The target was protein FliT from Scandinavium goeteborgense.

Target sequence: MDNAVVVQLEELLTRNHTLFELAEQEAWDVFADEVEAYSARLKTMVDVDFTHLESTEREMAAQLLETLLIQDARLRQCIQARLNTLSGEMSSLRKNRRSAHAYTAV

Starting binder: MDEELKKLKKEIRRLASPDIQRFLLTRAIIFLKMLFALFESAGDKNPEEYEKLKKKYKKMIEDLEEALEEIERRERRERRRR

Modelled complex:
Amino acid sequence: MDNAVVVQLEELLTRNHTLFELAEQEAWDVFADEVEAYSARLKTMVDVDFTHLESTEREMAAQLLETLLIQDARLRQCIQARLNTLSGEMSSLRKNRRSAHAYTAV
Amino acid sequence: MDEELKKLKKEIRRLASPDIQRFLLTRAIIFLKMLFALFESAGDKNPEEYEKLKKKYKKMIEDLEEALEEIERRERRERRRR
Repeated sequence: MDNAVVVQLEELLTRNHTLFELAEQEAWDVFADEVEAYSARLKTMVDVDFTHLESTEREMAAQLLETLLIQDARLRQCIQARLNTLSGEMSSLRKNRRSAHAYTAV
Repeated sequence: MDEELKKLKKEIRRLASPDIQRFLLTRAIIFLKMLFALFESAGDKNPEEYEKLKKKYKKMIEDLEEALEEIERRERRERRRR
């Protein structure tokens, strides 16, 4: 049962969980480092040949890839939601600063 | 107070990084291509189901490639503005 394709996909799933943990912790510097490590791992998988897989292995690989795709979309949404939140906080801070400046302009 | 604003600007710049957005889009494209390759490597297929699935994956990949191209266009504009 040593299947390099399934094992490699399981490793990516584990790394994806790490990306989610880092995003939840808002550790974006470490997140960027993990992105680089993840990208390097993906490069080793570009030439994977699926034609030799048994039907059970094909089903496992398909399930893992579908899960990875769902999590990719979820992570993109998580990052966009965080960006929206930060933009709102910045707008609020700028409005408070404008109020302070209007006070001093009198 | 200025430190709060500077911290927010830094985090926004990091999260909006083209490198992170490019990574996520490229990864999705790779996974979609692998998933379709797995499907193609299987045995007998219903011709109608095959064409439907092929069109679905082609559309999904094209949408992601357009998004990736948009990021690259933004990067080129920013370099020219320098």

All structures and outcomes here were computed predictions about the interface, not measurements.

## Variant 1

Honestly, the L15K/A16P mutant looked like a big step backward in the predictions. Binder L15, in helix 1, had rested against target W28, R82 and L83, whereas lysine found no stable partner. P16, like alanine, only grazed target L83. Burying a charge and putting proline in a helix could both have hurt.

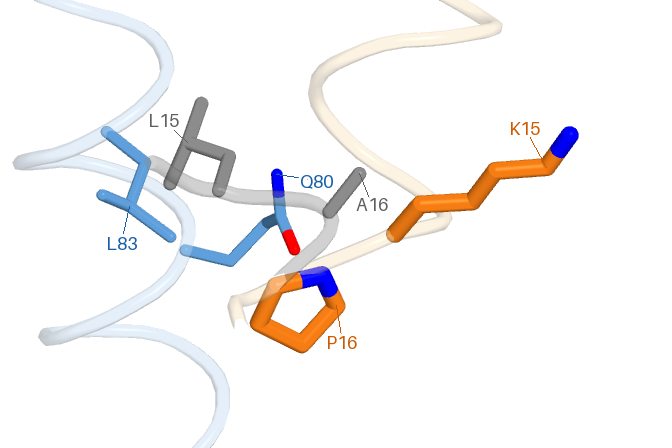
L15K and A16P near target Q80 and L83, with the old binder overlaid on the new pose (old side chains gray, new orange, target blue). Here and below, any dashes link polar atoms that lie close in one sampled model; the description keeps to bonds found in a majority of the models.

## Variant 2

With D2S and R14F, predicted binding came out stronger than for the starting design. Both helix 1 edits gave up salt bridges, D2's to target R97 and R14's to target D29. However, F14 kept target W28 and added F31 and A32, so covering that nonpolar patch plausibly outweighed the losses. This became the incumbent.

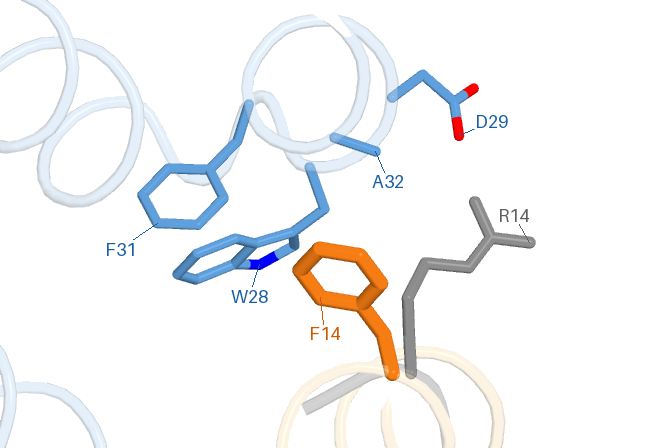
R14F beside target W28, D29, F31 and A32.

## Variant 3

The F14H/L32K variant, modelled with the target, seemed a weaker binder than the incumbent. H14 held target W28 but let go of F31 and A32. In helix 2, K32 still met target L69, now setting a charged residue against a leucine. Either move toward polarity might have been responsible.

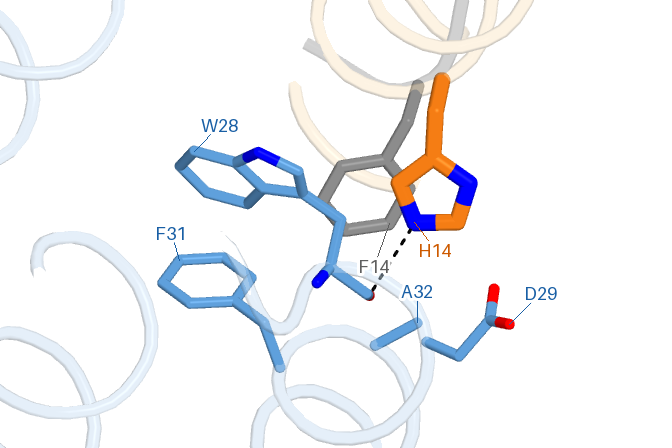
F14H beside target W28, F31 and A32.

## Variant 4

The E11W/L15I/L24W variant was predicted to engage the target far less strongly than the incumbent. Binder E11 had hydrogen-bonded to target W28, paired with R82 and touched L86; tryptophan retained only packing against W28. I15 lost target R82 too. W24 kept leucine's partners, target L75, R76 and I79, so its bulk bought nothing visible.

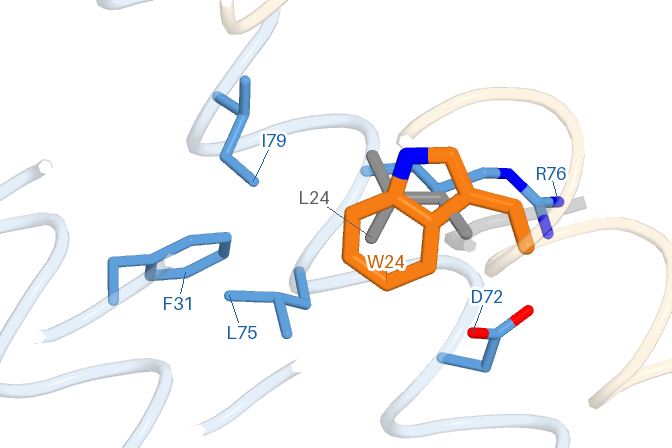
L24W near target L75, R76 and I79.

## Variant 5

Honestly, L5E with Q21G looked like a wash in the model. At the binder's N-terminal end, E5 kept target M90 and exchanged L93 for salt bridges to R94 and R97, perhaps an even trade. Binder Q21 had only brushed target I79, leaving glycine little contact to lose. The incumbent stayed.

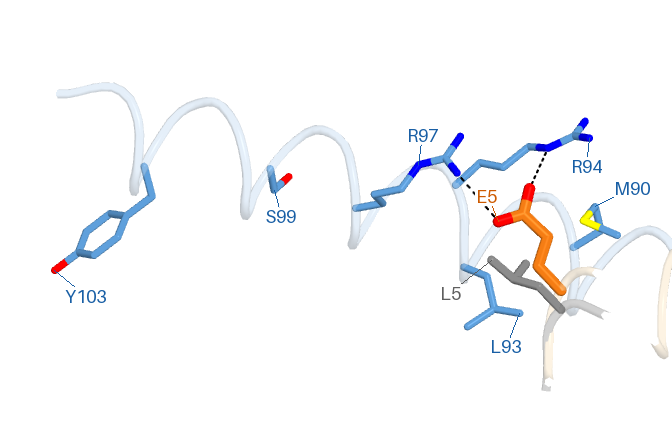
L5E near target M90, L93, R94 and R97.

## Variant 6

With I20Y and S41H, computed binding came out weaker than the incumbent's. Y20 added target A32 to isoleucine's contact with V35. Farther along helix 2, H41 kept target T51 but lost F50 and serine's hydrogen bond to R58. A small side chain may have suited that spot beside the target's loop better.

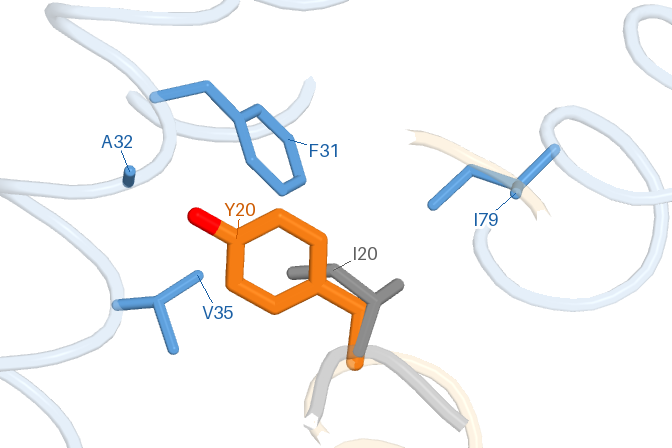
I20Y near target A32 and V35.

## Variant 7

Modelled in complex, A16P/L35M/A42L appeared to bind much more weakly than the incumbent. P16 loosened its contact with target L83, M35 shifted from target A62 toward L69, and L42 remained at the fringe of target R58. Binder L8, L24 and R27 also shed contacts, possibly because proline distorted the backbone.

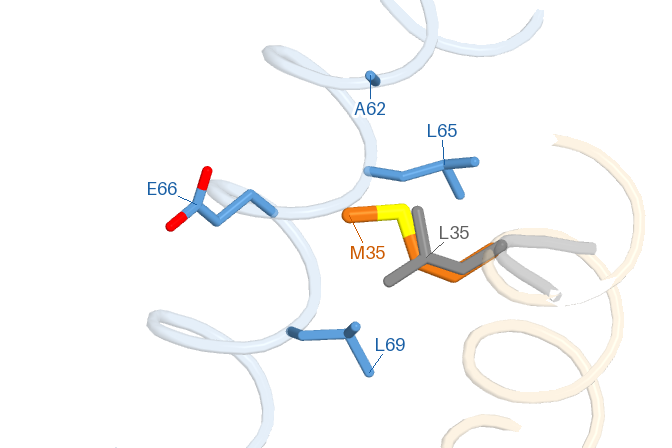
L35M among target A62, L65, E66 and L69.

## Variant 8

In the prediction, L8D/L15M/I30L engaged the target less strongly than the incumbent did. Binder L8 had lain against target L86, E89 and M90; aspartate kept only L86 and put its negative charge near E89, a likely penalty. M15 lost target L83, while L30 touched target L42 just as isoleucine had.

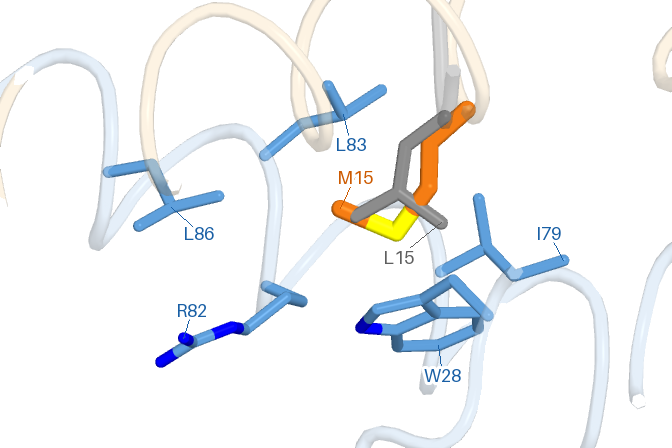
L15M among target W28, I79, R82 and L83.

## Variant 9

Honestly, the modelled R27Y/L32Y mutant looked like a step down from the incumbent. Binder R27, in helix 2, had hydrogen-bonded to target N16 and Y38 and formed a salt bridge with D72. Tyrosine preserved the Y38 bond but lost N16 and could not supply the charge, probably the main cost. Y32 simply took over leucine's contact with target L69.

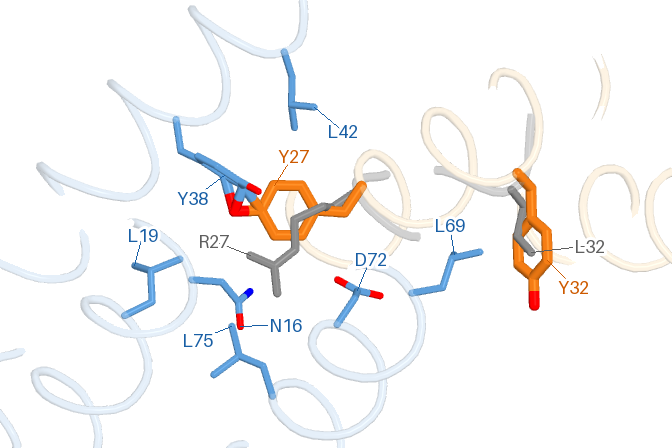
R27Y and L32Y near target N16, Y38, L69 and D72.

## Variant 10

With F14L, R27K and A42S, predicted binding fell below the incumbent's. K27 retained the links to target D72 and N16 but not the hydrogen bond to Y38, suggesting that lysine only partly replaced arginine's broader head group. L14 lost target F31, and S42 stayed peripheral. The individual costs could not be separated.

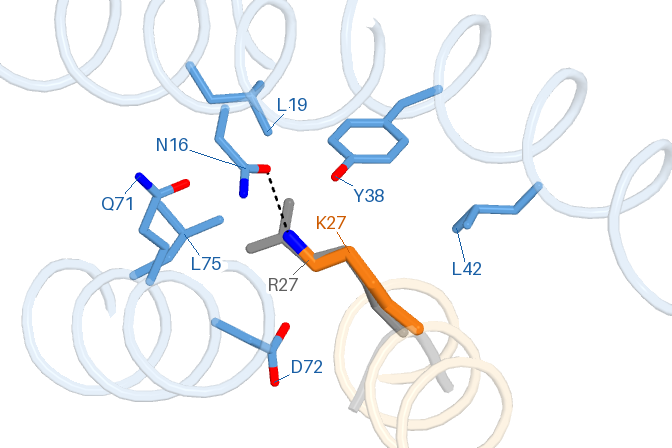
R27K near target N16, Y38, L42 and D72.

## Variant 11

The L32P/L38G variant seemed a far weaker binder than the incumbent when modelled. Binder L38 had nestled among target F50, R58, A61 and A62, and glycine left that space nearly empty. P32 still touched target L69, but proline and glycine both tend to destabilize helices, so helix 2 itself may have suffered.

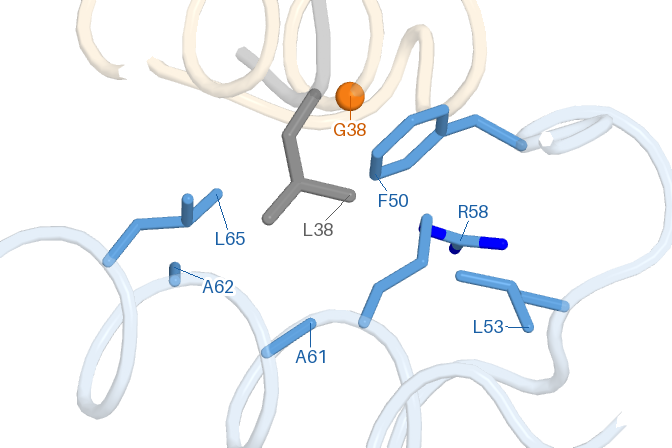
L38G near target F50, R58, A61 and A62.

## Variant 12

L8R/E11A/F14L was predicted to engage the target about as strongly as the incumbent, which stayed. R8 kept target L86 and M90 and formed a salt bridge with E89. A11 lost its bonds to target W28 and R82 but also escaped the like charge of E26. L14 touched only target W28. Binder K10 gained a salt bridge to target D29, so improved electrostatics may have offset the losses.

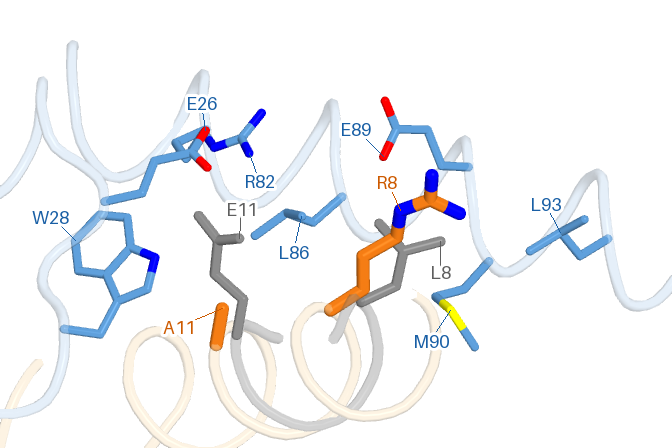
L8R and E11A near target E26, W28, R82 and E89.

## Variant 13

Honestly, K9I/A28M/L35F looked like a predicted setback against the incumbent. I9 met target M90 as lysine had, and M28 settled against target R76. But where binder L35 had spanned target A62, L65 and E66, phenylalanine kept only L65, and binder F31 lost that same residue. The ring may have fitted poorly.

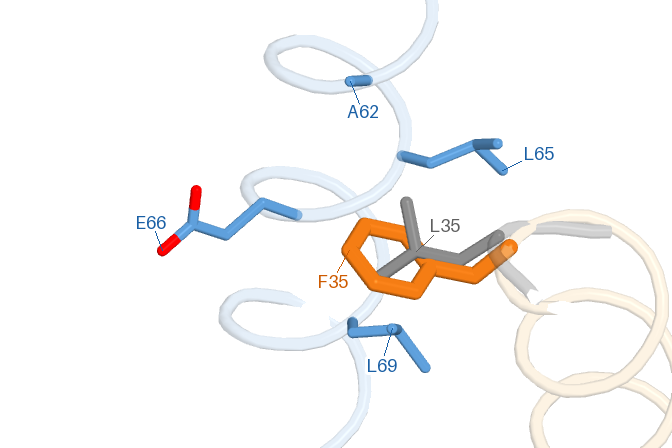
L35F near target A62, L65 and E66.

## Variant 14

With L5Q, K9Q and L38Y, computed binding came out about level with the incumbent's, and nothing was carried forward. Q5 preserved contact with target M90 and L93, while Q9 drew back from M90. Y38 kept target R58 and A62 but lost F50 and A61. The contacts did not clearly explain why this was tolerated.

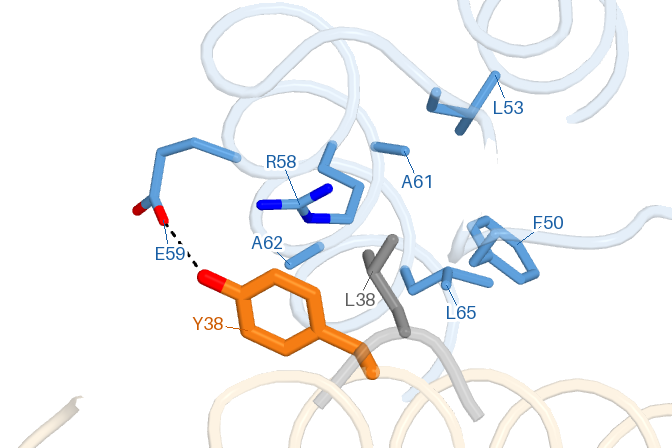
L38Y near target F50, R58, A61 and A62.

## Variant 15

L15I/L35F, modelled on the target, seemed to bind far more weakly than the incumbent. I15 lost target I79 and L83, perhaps because isoleucine's branching near the backbone changed its fit. F35 traded target A62 and E66 for L69, and binder F31 again lost target L65. Preserving hydrophobicity was apparently not enough.

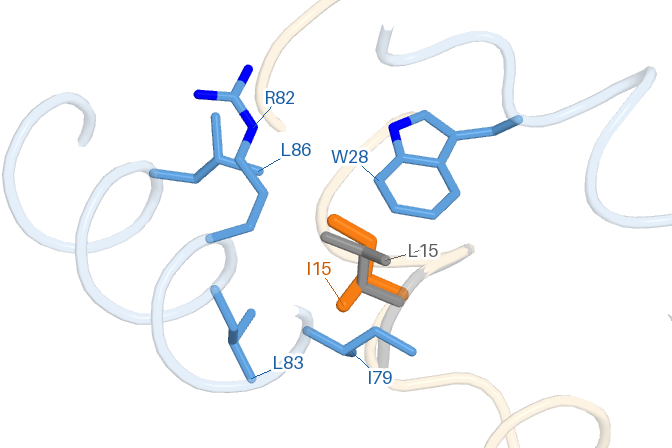
L15I among target W28, I79, R82 and L83.

## Variant 16

The L25Y/F31Y/L38I variant was predicted to engage the target more strongly than the incumbent, and replaced it. Binder L25 had lacked a consistent partner, whereas tyrosine lay against target R76. Y31 kept target L42, L65, L68 and L69, lost L12, reached D72 and hydrogen-bonded to target Y38. I38 retained target F50, R58 and A61, dropping A62. Either tyrosine could have helped, but neither was tested alone.

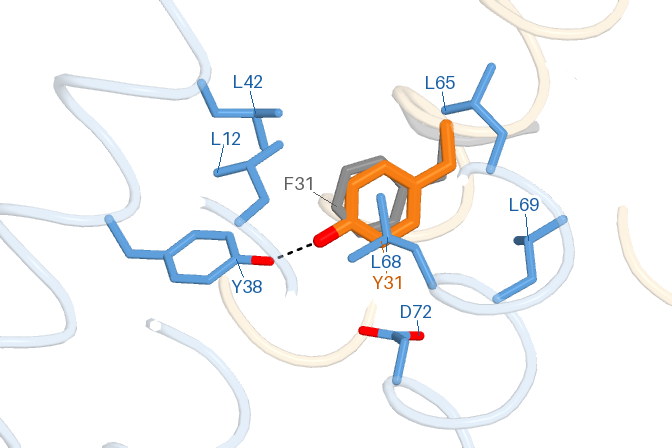
F31Y among target Y38, L42, L65, L68, L69 and D72.

## What the predictions favored

The best design carried D2S, R14F, L25Y, F31Y and L38I, and its interface was predicted with confidence.

Final binder: MSEELKKLKKEIRFLASPDIQRFLYTRAIIYLKMLFAIFESAGDKNPEEYEKLKKKYKKMIEDLEEALEEIERRERRERRRR

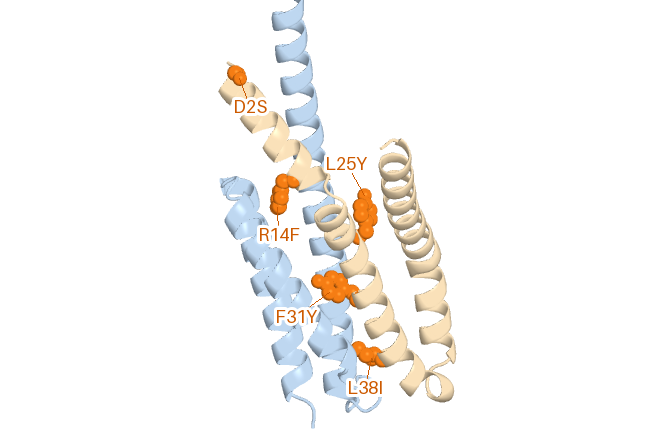
The final complex, with the target pale blue, the binder pale orange and the changed side chains as orange spheres.

Every variant combined edits, so these preferences were inferred. On binder helix 1, the predictions favored leucine at 15, against target W28, I79, R82 and L83; every replacement came in a losing variant. Phenylalanine at 14 covered target W28, F31 and A32 most fully, though leucine was tolerated in one combination. Position 5 accepted polar residues, and position 8 appeared to take leucine or arginine beside target E89.

On binder helix 2, they favored arginine at 27 for target N16, Y38 and D72, and an aromatic at 31 among the target's leucines, with tyrosine adding a hydrogen bond. Leucine suited 35, a substantial side chain such as isoleucine or leucine suited 38, and tyrosine at 25 offered contact with target R76. Unedited binder I12, F23 and M34 supplied further nonpolar packing.

The things to avoid were proline at 16 or 32, lysine at 15, aspartate at 8, phenylalanine at 35 and glycine at 38.